A minibinder against bacterial DNA topoisomerase I

A tryptophan, the only one in the target sequence, lay in a loop at the binding site, near other aromatic rings and several basic side chains. The target came from bacterial DNA topoisomerase I, possibly a single domain, and the binder was a 94-residue miniprotein. Every structure and binding outcome described here was computed rather than measured.

Target sequence: MSCPECKEGYLTERRSGRGKIFFGCNRYPDCKFAAWDRPLAEPCPTCASPYLLQKFSKRDGPYVACPNKECDYRREITEQPGGPGGSPEASSAA

Starting binder: GPPPVYEEYGVPAPRSVRKNIRKFRRAVIRRLREVLEERGEDAKRISLEILNYRIDEDNDEVDVILFAEPRGRPPYLLIAYIKGDKLAAVEVLN

Backbone model:
């Protein structure tokens, strides 16, 4: 993914000594972009942020959110394992 | 709505994160100086800037990516690991 801050570099996944993962621009220190969550090359539909973040919560699993604090755009990633009409198991026959 | 708070896609850190970094500023800088001394470097005036943060409420942890710029010297990338009300560790990434 191209760096959303400088638009000249690209993001690389980096690992800290304590095993934490973050994403930084390969042009550091000329570009100081850093993110704890994986950036997605998808603009925010609400606030024009050039990227969104893939986040995870233990309660809801993966979701997408805007990095702009003034914007609370959030998209849940709902995986429907086929639902009532798509489940391969007998549970769809309840 | 209000215009987005926009400094290079960075959202200003919440007051709680800024307060924690201000509280631990001297300890963070001391750790960086210890690392620099081991490398035979001396840095007098060091500025800190929050690049990003992550709050993990379940574990009462805050991980902060910091840009540390000694005056007249190349910058360093740091992670401050805060658990509860304590600075648990400071890691110099470069």
């Amino acid at each position: 993914m191209s760096c959303p801050e400088c638009k000249e570099g690209y993001l690389t996944e980096r690992r800290s000594g304590r095993g934490k993962i973050f994403f930084g621009c390969n042009r550091y220190p000329d570009c100081k972009f850093a993110a704890w969550d994986r950036p997605l090359a998808e603009p925010c539909p609400t606030c024009a942020s050039p990227y969104l973040l893939q986040k995870f919560s233990k309660r809801d699993g993966p979701y997408v959110a805007c990095p702009n604090k003034e914007c609370d755009y959030r998209r849940e990633i709902t995986e429907q394992p086929g639902g009532p009409g798509g489940s391969p198991e007998a549970s769809s026959a309840a | 709505g209000p215009p987005p708070v926009y400094e290079e896609y960075g959202v200003p850190a919440p007051r709680s994160v800024r307060k924690n970094i201000r509280k631990f500023r001297r300890a963070v800088i001391r750790r960086l100086r210890e690392v620099l001394e081991e490398r035979g470097e001396d840095a007098k005036r060091i500025s800190l800037e929050i690049l990003n943060y992550r709050i993990d409420e379940d574990n009462d942890e805050v991980d902060v990516i910091l840009f540390a710029e000694p005056r007249g010297r190349p910058p360093y990338l740091l992670i401050a690991y805060i658990k509860g009300d304590k600075l648990a560790a400071v890691e110099v990434l470069n």

The starting model placed the binder's four-stranded sheet against the target's Phe22, Tyr28 and Trp36, with acidic residues meeting the target's Lys20 and Lys32. Each mutation was made in the binder, on the running best, and was carried forward only where stated.

1. The first mutant had valine in place of Ile55, a strand 1 residue without steady target contact. It was classified as neutral for predicted affinity. Valine made no lasting contact either, and a salt bridge gained between the binder's Glu61 and target Lys20 brought no evident benefit.

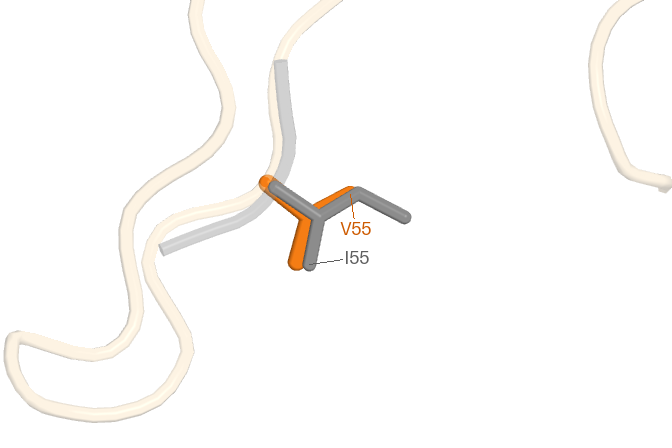
Valine in place of Ile55, with the old side chain gray and the new orange; target residues, blue in these close-ups, are too distant to appear. The close-ups each come from a single predicted structure, whose polar contacts are dashed; the description keeps to bonds found in a majority of the models.

2. Tyrosine was put in place of Phe67, which lay on strand 2 against the target's Tyr28 and Lys32. Against the running best, it likely tied on predicted binding. The ring kept both partners, and the added hydroxyl apparently contributed little.

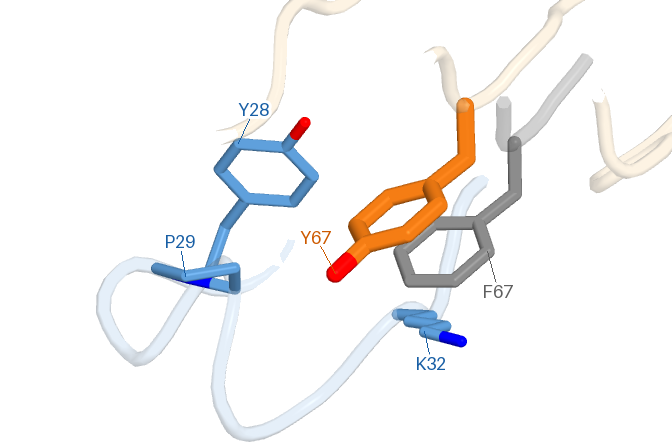
Tyrosine in place of Phe67, with target Tyr28, Pro29 and Lys32.

3. Lysine in place of Arg54 altered a strand 1 residue that touched target Trp36 and sat near the like charge of target Lys20. The variant was predicted to bind as well as the running best. Lysine retained the tryptophan contact and avoided Lys20, suggesting that the repulsion had cost little.

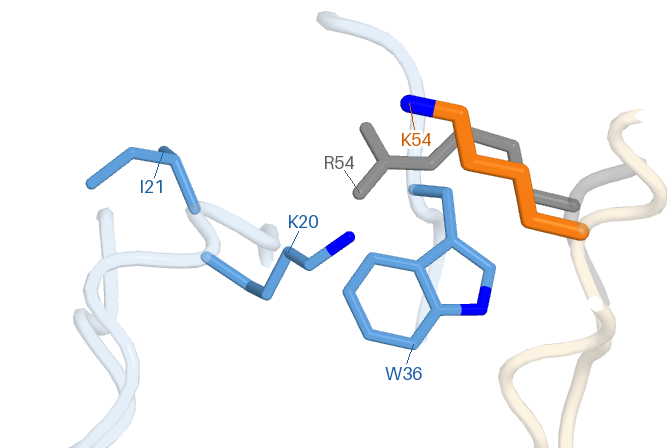
Lysine in place of Arg54, with target Lys20, Ile21 and Trp36.

4. Methionine was tried in place of Ile79, which rested on the target's Phe22 and Trp36 from strand 3. The substitution was neutral with respect to computed affinity. Methionine reached both rings, so either hydrophobic shape seemed to serve.

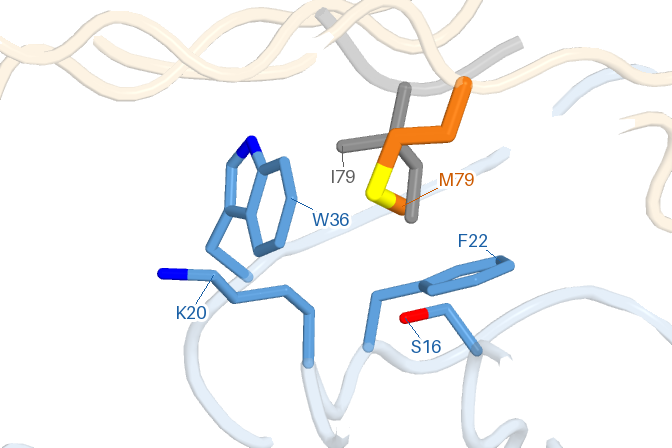
Methionine in place of Ile79, with target Ser16, Lys20, Phe22 and Trp36.

5. This mutant carried leucine in place of Val64, a strand 2 residue that only grazed target Trp36. Its predicted classification was affinity-neutral. Despite its extra carbon, leucine remained just as marginal to the interface.

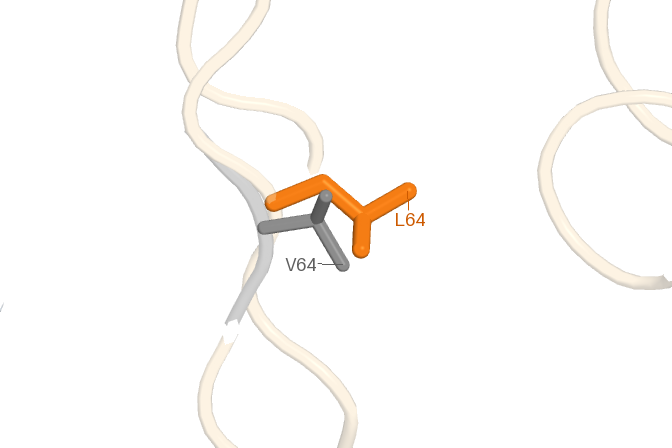
Leucine in place of Val64, with no target residue close enough to draw.

6. Glutamine went in place of Glu8, a loop residue with no stable partner on the target. A tie with the running best was predicted. Glutamine also found no partner, and the charge here appeared dispensable.

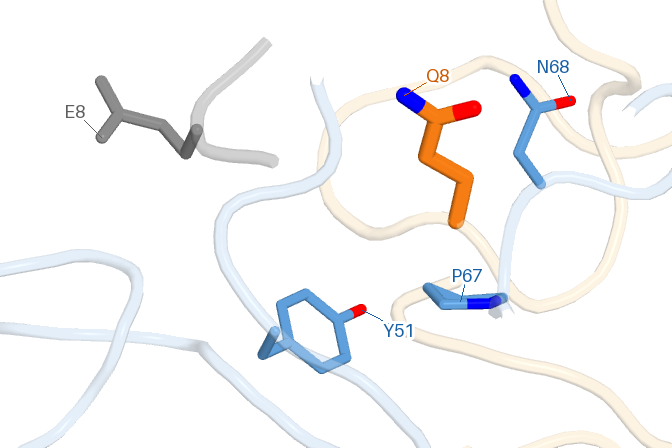
Glutamine in place of Glu8, with the old binder overlaid on the new pose beside target Tyr51, Pro67 and Asn68.

7. Aspartate was introduced in place of Asn52, which, from strand 1, hydrogen-bonded to the backbone of target Ala34 and touched Ala34 and Trp36. Next to the running best, this variant was predicted to bind better, and it was carried forward. Aspartate lay against the target's Ala35 and Trp36, hydrogen-bonded to the Trp36 backbone and formed a salt bridge with Lys69. A carboxylate of nearly the same size as the amide probably suited both the backbone donor and the basic surroundings.

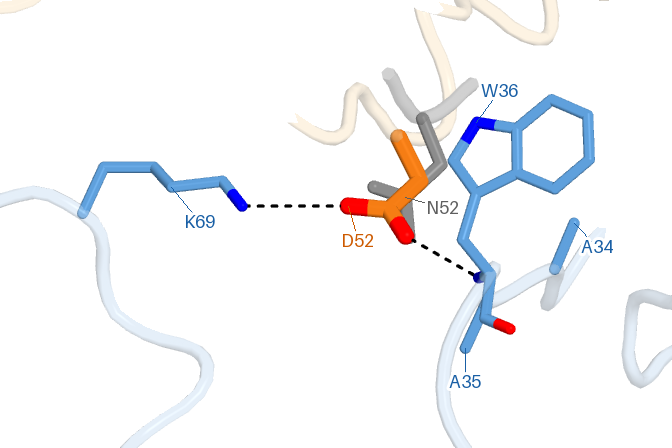
Aspartate in place of Asn52, with target Ala34, Ala35, Trp36 and Lys69.

8. Arginine in place of Lys23 changed a helix position lacking steady target contact. The substitution left predicted affinity about the same. Arginine preserved the charge and likewise stayed clear of the target.

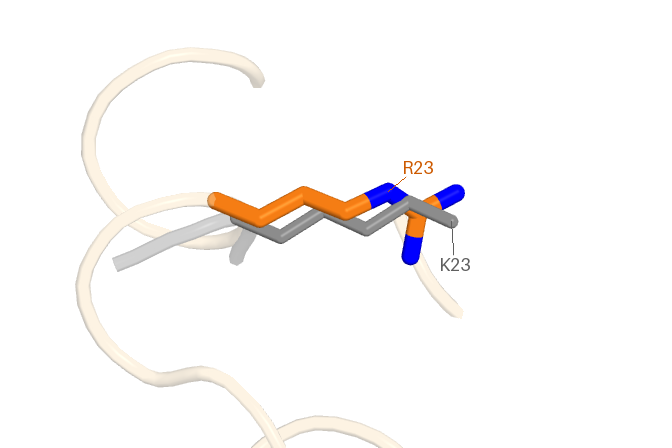
Arginine in place of Lys23, with no target residue in range.

9. Threonine stood in place of Tyr53, a strand 1 residue that leaned on target Lys69. The mutant was classed as affinity-neutral by prediction. Threonine gave up that packing and merely brushed target Trp36, implying that the ring had added little.

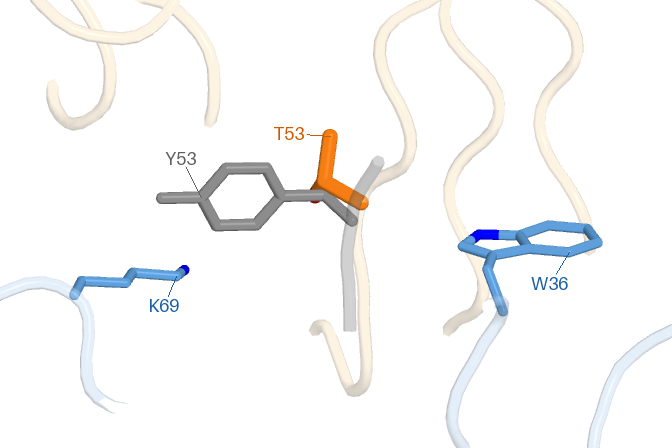
Threonine in place of Tyr53, with target Trp36 and Lys69.

10. Leucine was put in place of Ile21, a helix residue with no persistent hold on the target. Against the running best, the computed result was a likely tie. The exchange of isomers created no steady contact.

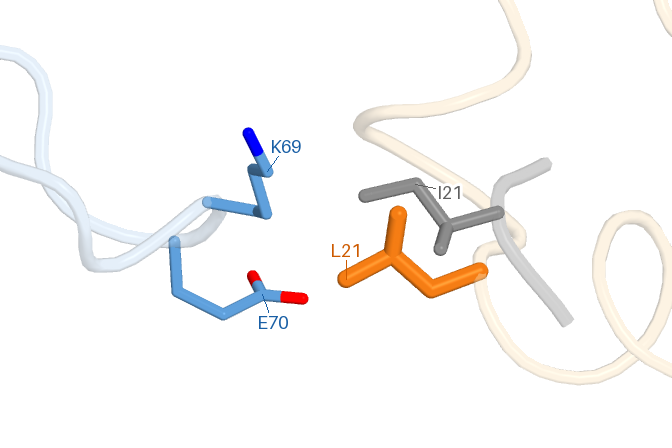
Leucine in place of Ile21, with target Lys69 and Glu70.

11. Asparagine in place of Leu93 altered a strand 4 residue resting on target Phe22. This variant and the running best were expected to bind about equally well. Asparagine still touched Phe22 and added hydrogen bonds to the target's Arg14 and the Arg15 backbone. These may only have repaid the cost of desolvating an amide and losing hydrophobic surface.

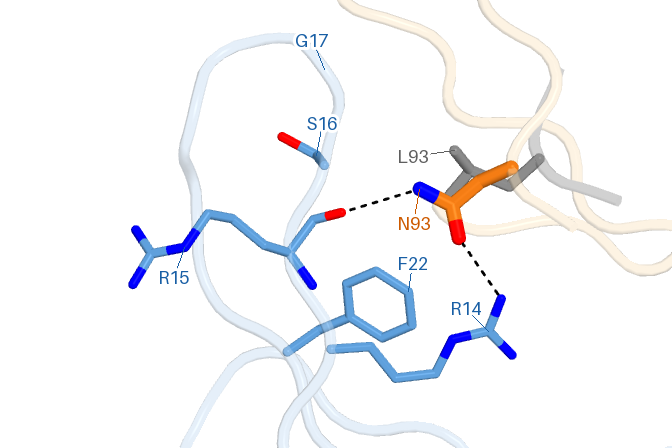
Asparagine in place of Leu93, with target Arg14, Arg15, Ser16, Gly17 and Phe22.

12. Tyrosine was tried in place of Glu91, a strand 4 residue that touched target Ser16 and hydrogen-bonded to the backbone of target Gly17. The substitution enhanced predicted affinity and joined Asp52 in the running best. Tyrosine gave up the hydrogen bond and settled against the target's Gly17 and Arg18. Glycine leaves the backbone exposed and arginine offers a long, partly flat surface, so a ring plausibly covered this patch better.

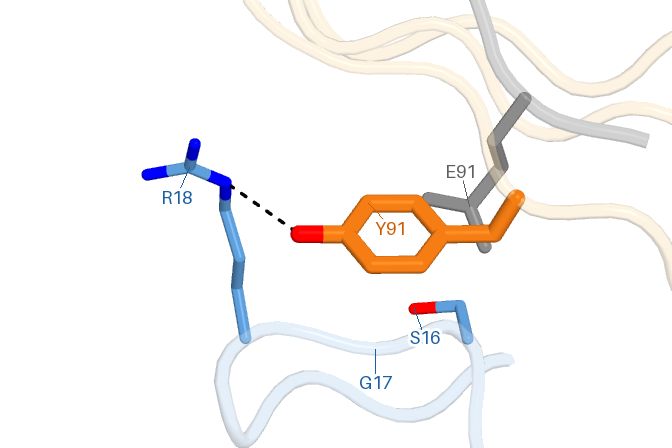
Tyrosine in place of Glu91, with target Ser16, Gly17 and Arg18.

13. This mutant had serine in place of Asp63, a strand 2 residue that formed a salt bridge with target Lys20, touched target Trp36 and bonded to it through its own backbone. The predicted classification was affinity-neutral. Serine lost Lys20 but kept both interactions with Trp36, so the salt bridge seemed expendable.

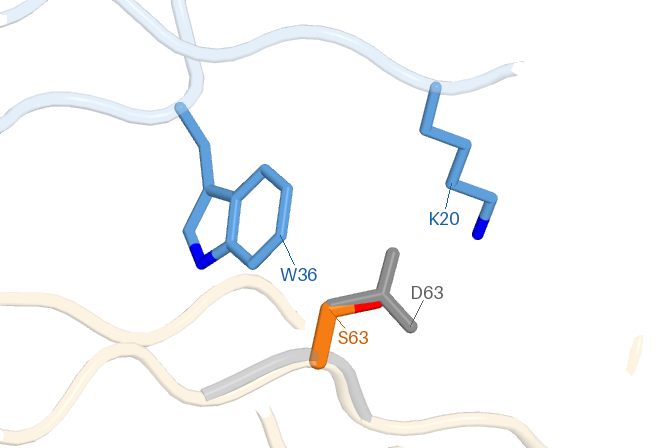
Serine in place of Asp63, with target Lys20 and Trp36.

14. Methionine went in place of Leu32, a helix residue without steady target contact. Against the running best it was a likely winner on predicted binding, and it was retained. Methionine did not engage the target either, and the contacts did not explain the gain.

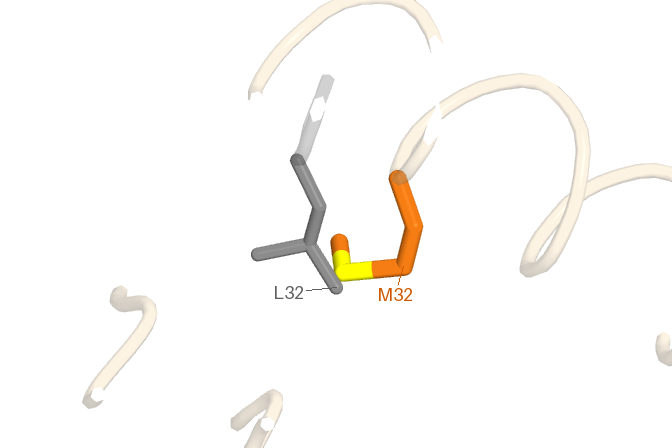
Methionine in place of Leu32, with no target residue near enough to show.

15. Glutamate in place of Tyr91 restored the original residue where the ring had covered the target's Gly17 and Arg18. The variant was predicted to bind worse than the running best, so tyrosine stayed. Glutamate touched target Ser16 and regained the Gly17 hydrogen bond but lost Arg18, while the binder's Tyr81 lost its bonds to the Ser16 and Gly17 backbone. Tyr91 may therefore have steadied its neighbor as well as supplying packing.

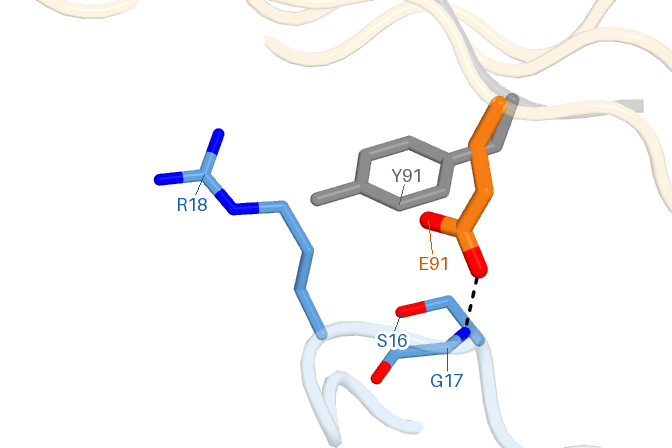
Glutamate in place of Tyr91, with target Ser16, Gly17 and Arg18.

16. Serine was put in place of Lys44, a loop residue that had no lasting target contact. The substitution was neutral for modelled affinity. Serine made no contact either, and the lost charge seemed unimportant.

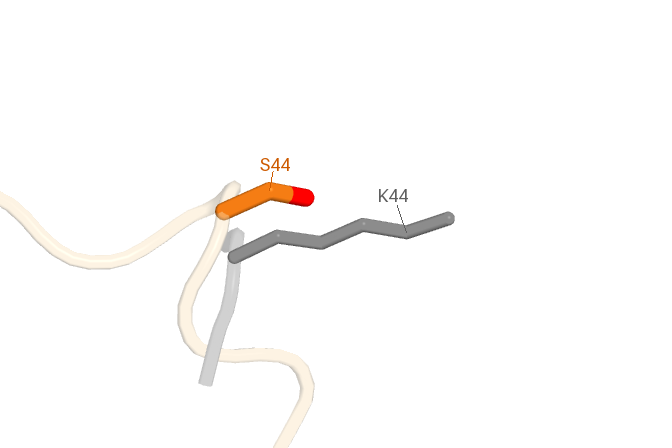
Serine in place of Lys44, with no target residue within drawing distance.

17. Tryptophan stood in place of Leu51, which fitted against the target's Lys32 and Ala34 from strand 1. The mutant was classified as strongly reducing predicted affinity. The indole kept those partners and reached target Tyr28, but the binder's Phe67 lost target Lys32, and its Tyr53 lost a backbone hydrogen bond to target Lys69. The bulk probably displaced neighboring interactions.

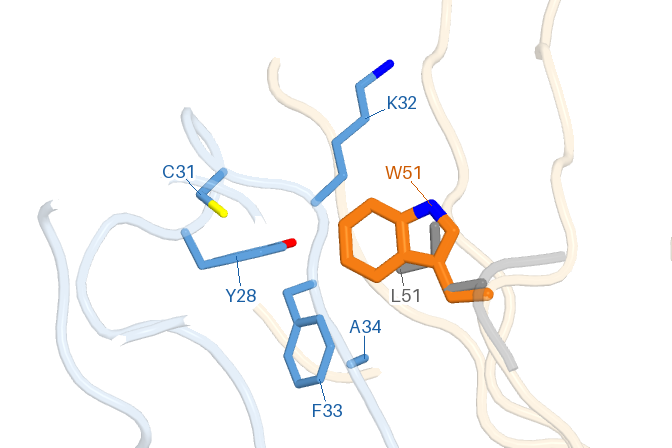
Tryptophan in place of Leu51, with target Tyr28, Cys31, Lys32, Phe33 and Ala34.

18. Tryptophan was introduced in place of Phe67, whose ring lay on the target's Tyr28 and Lys32. Against the running best, it likely lost on predicted binding. It kept both contacts and added target Pro29, so no lost partner explained the decline. Since tyrosine had been tolerated earlier, the broader double ring may have fitted poorly.

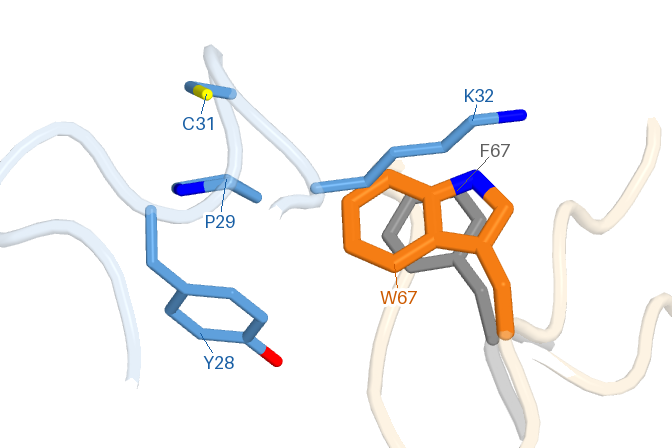
Tryptophan in place of Phe67, with target Tyr28, Pro29, Cys31 and Lys32.

The best design overall was mutant 14, combining Met32, Asp52 and Tyr91. It was predicted to bind far better than the starting design, with a confidently modelled interface.

Final binder: GPPPVYEEYGVPAPRSVRKNIRKFRRAVIRRMREVLEERGEDAKRISLEILDYRIDEDNDEVDVILFAEPRGRPPYLLIAYIKGDKLAAVYVLN

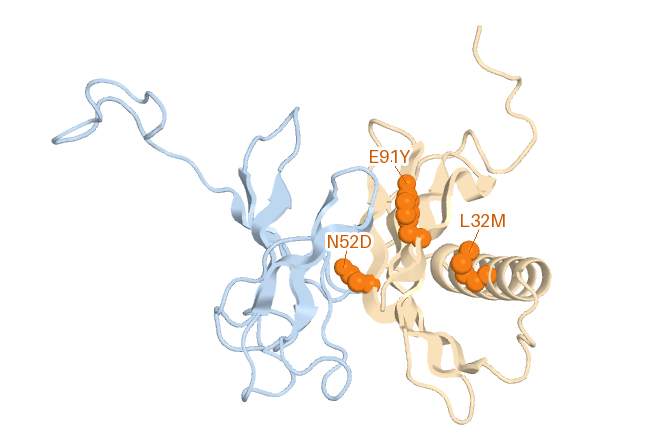
The final complex, with the target pale blue, the binder pale orange and the side chains that differ from the start as orange spheres.

For this target, the predictions favored a sheet with hydrophobic side chains at binder positions 65, 77 and 79 covering the target's Phe22, Tyr28 and Trp36. They favored aspartate at 52, bonded to the Trp36 backbone, although its salt bridge to Lys69 was absent from the final model. Tyrosine was preferred to glutamate at 91, over the target's Gly17 and Arg18, alongside the binder's hydrogen-bonding Tyr81. Methionine was favored at binder position 32, for no visible reason.

Acidic residues at 49, 61 and 63 met the target's lysines, though the charge at 63 appeared optional, and positions 53 and 93 accepted polar replacements. Near target Tyr28 and Lys32, the predictions favored leucine at 51 and a single aromatic ring at 67. Tryptophan was the residue to avoid at both, even though it reached more of the target.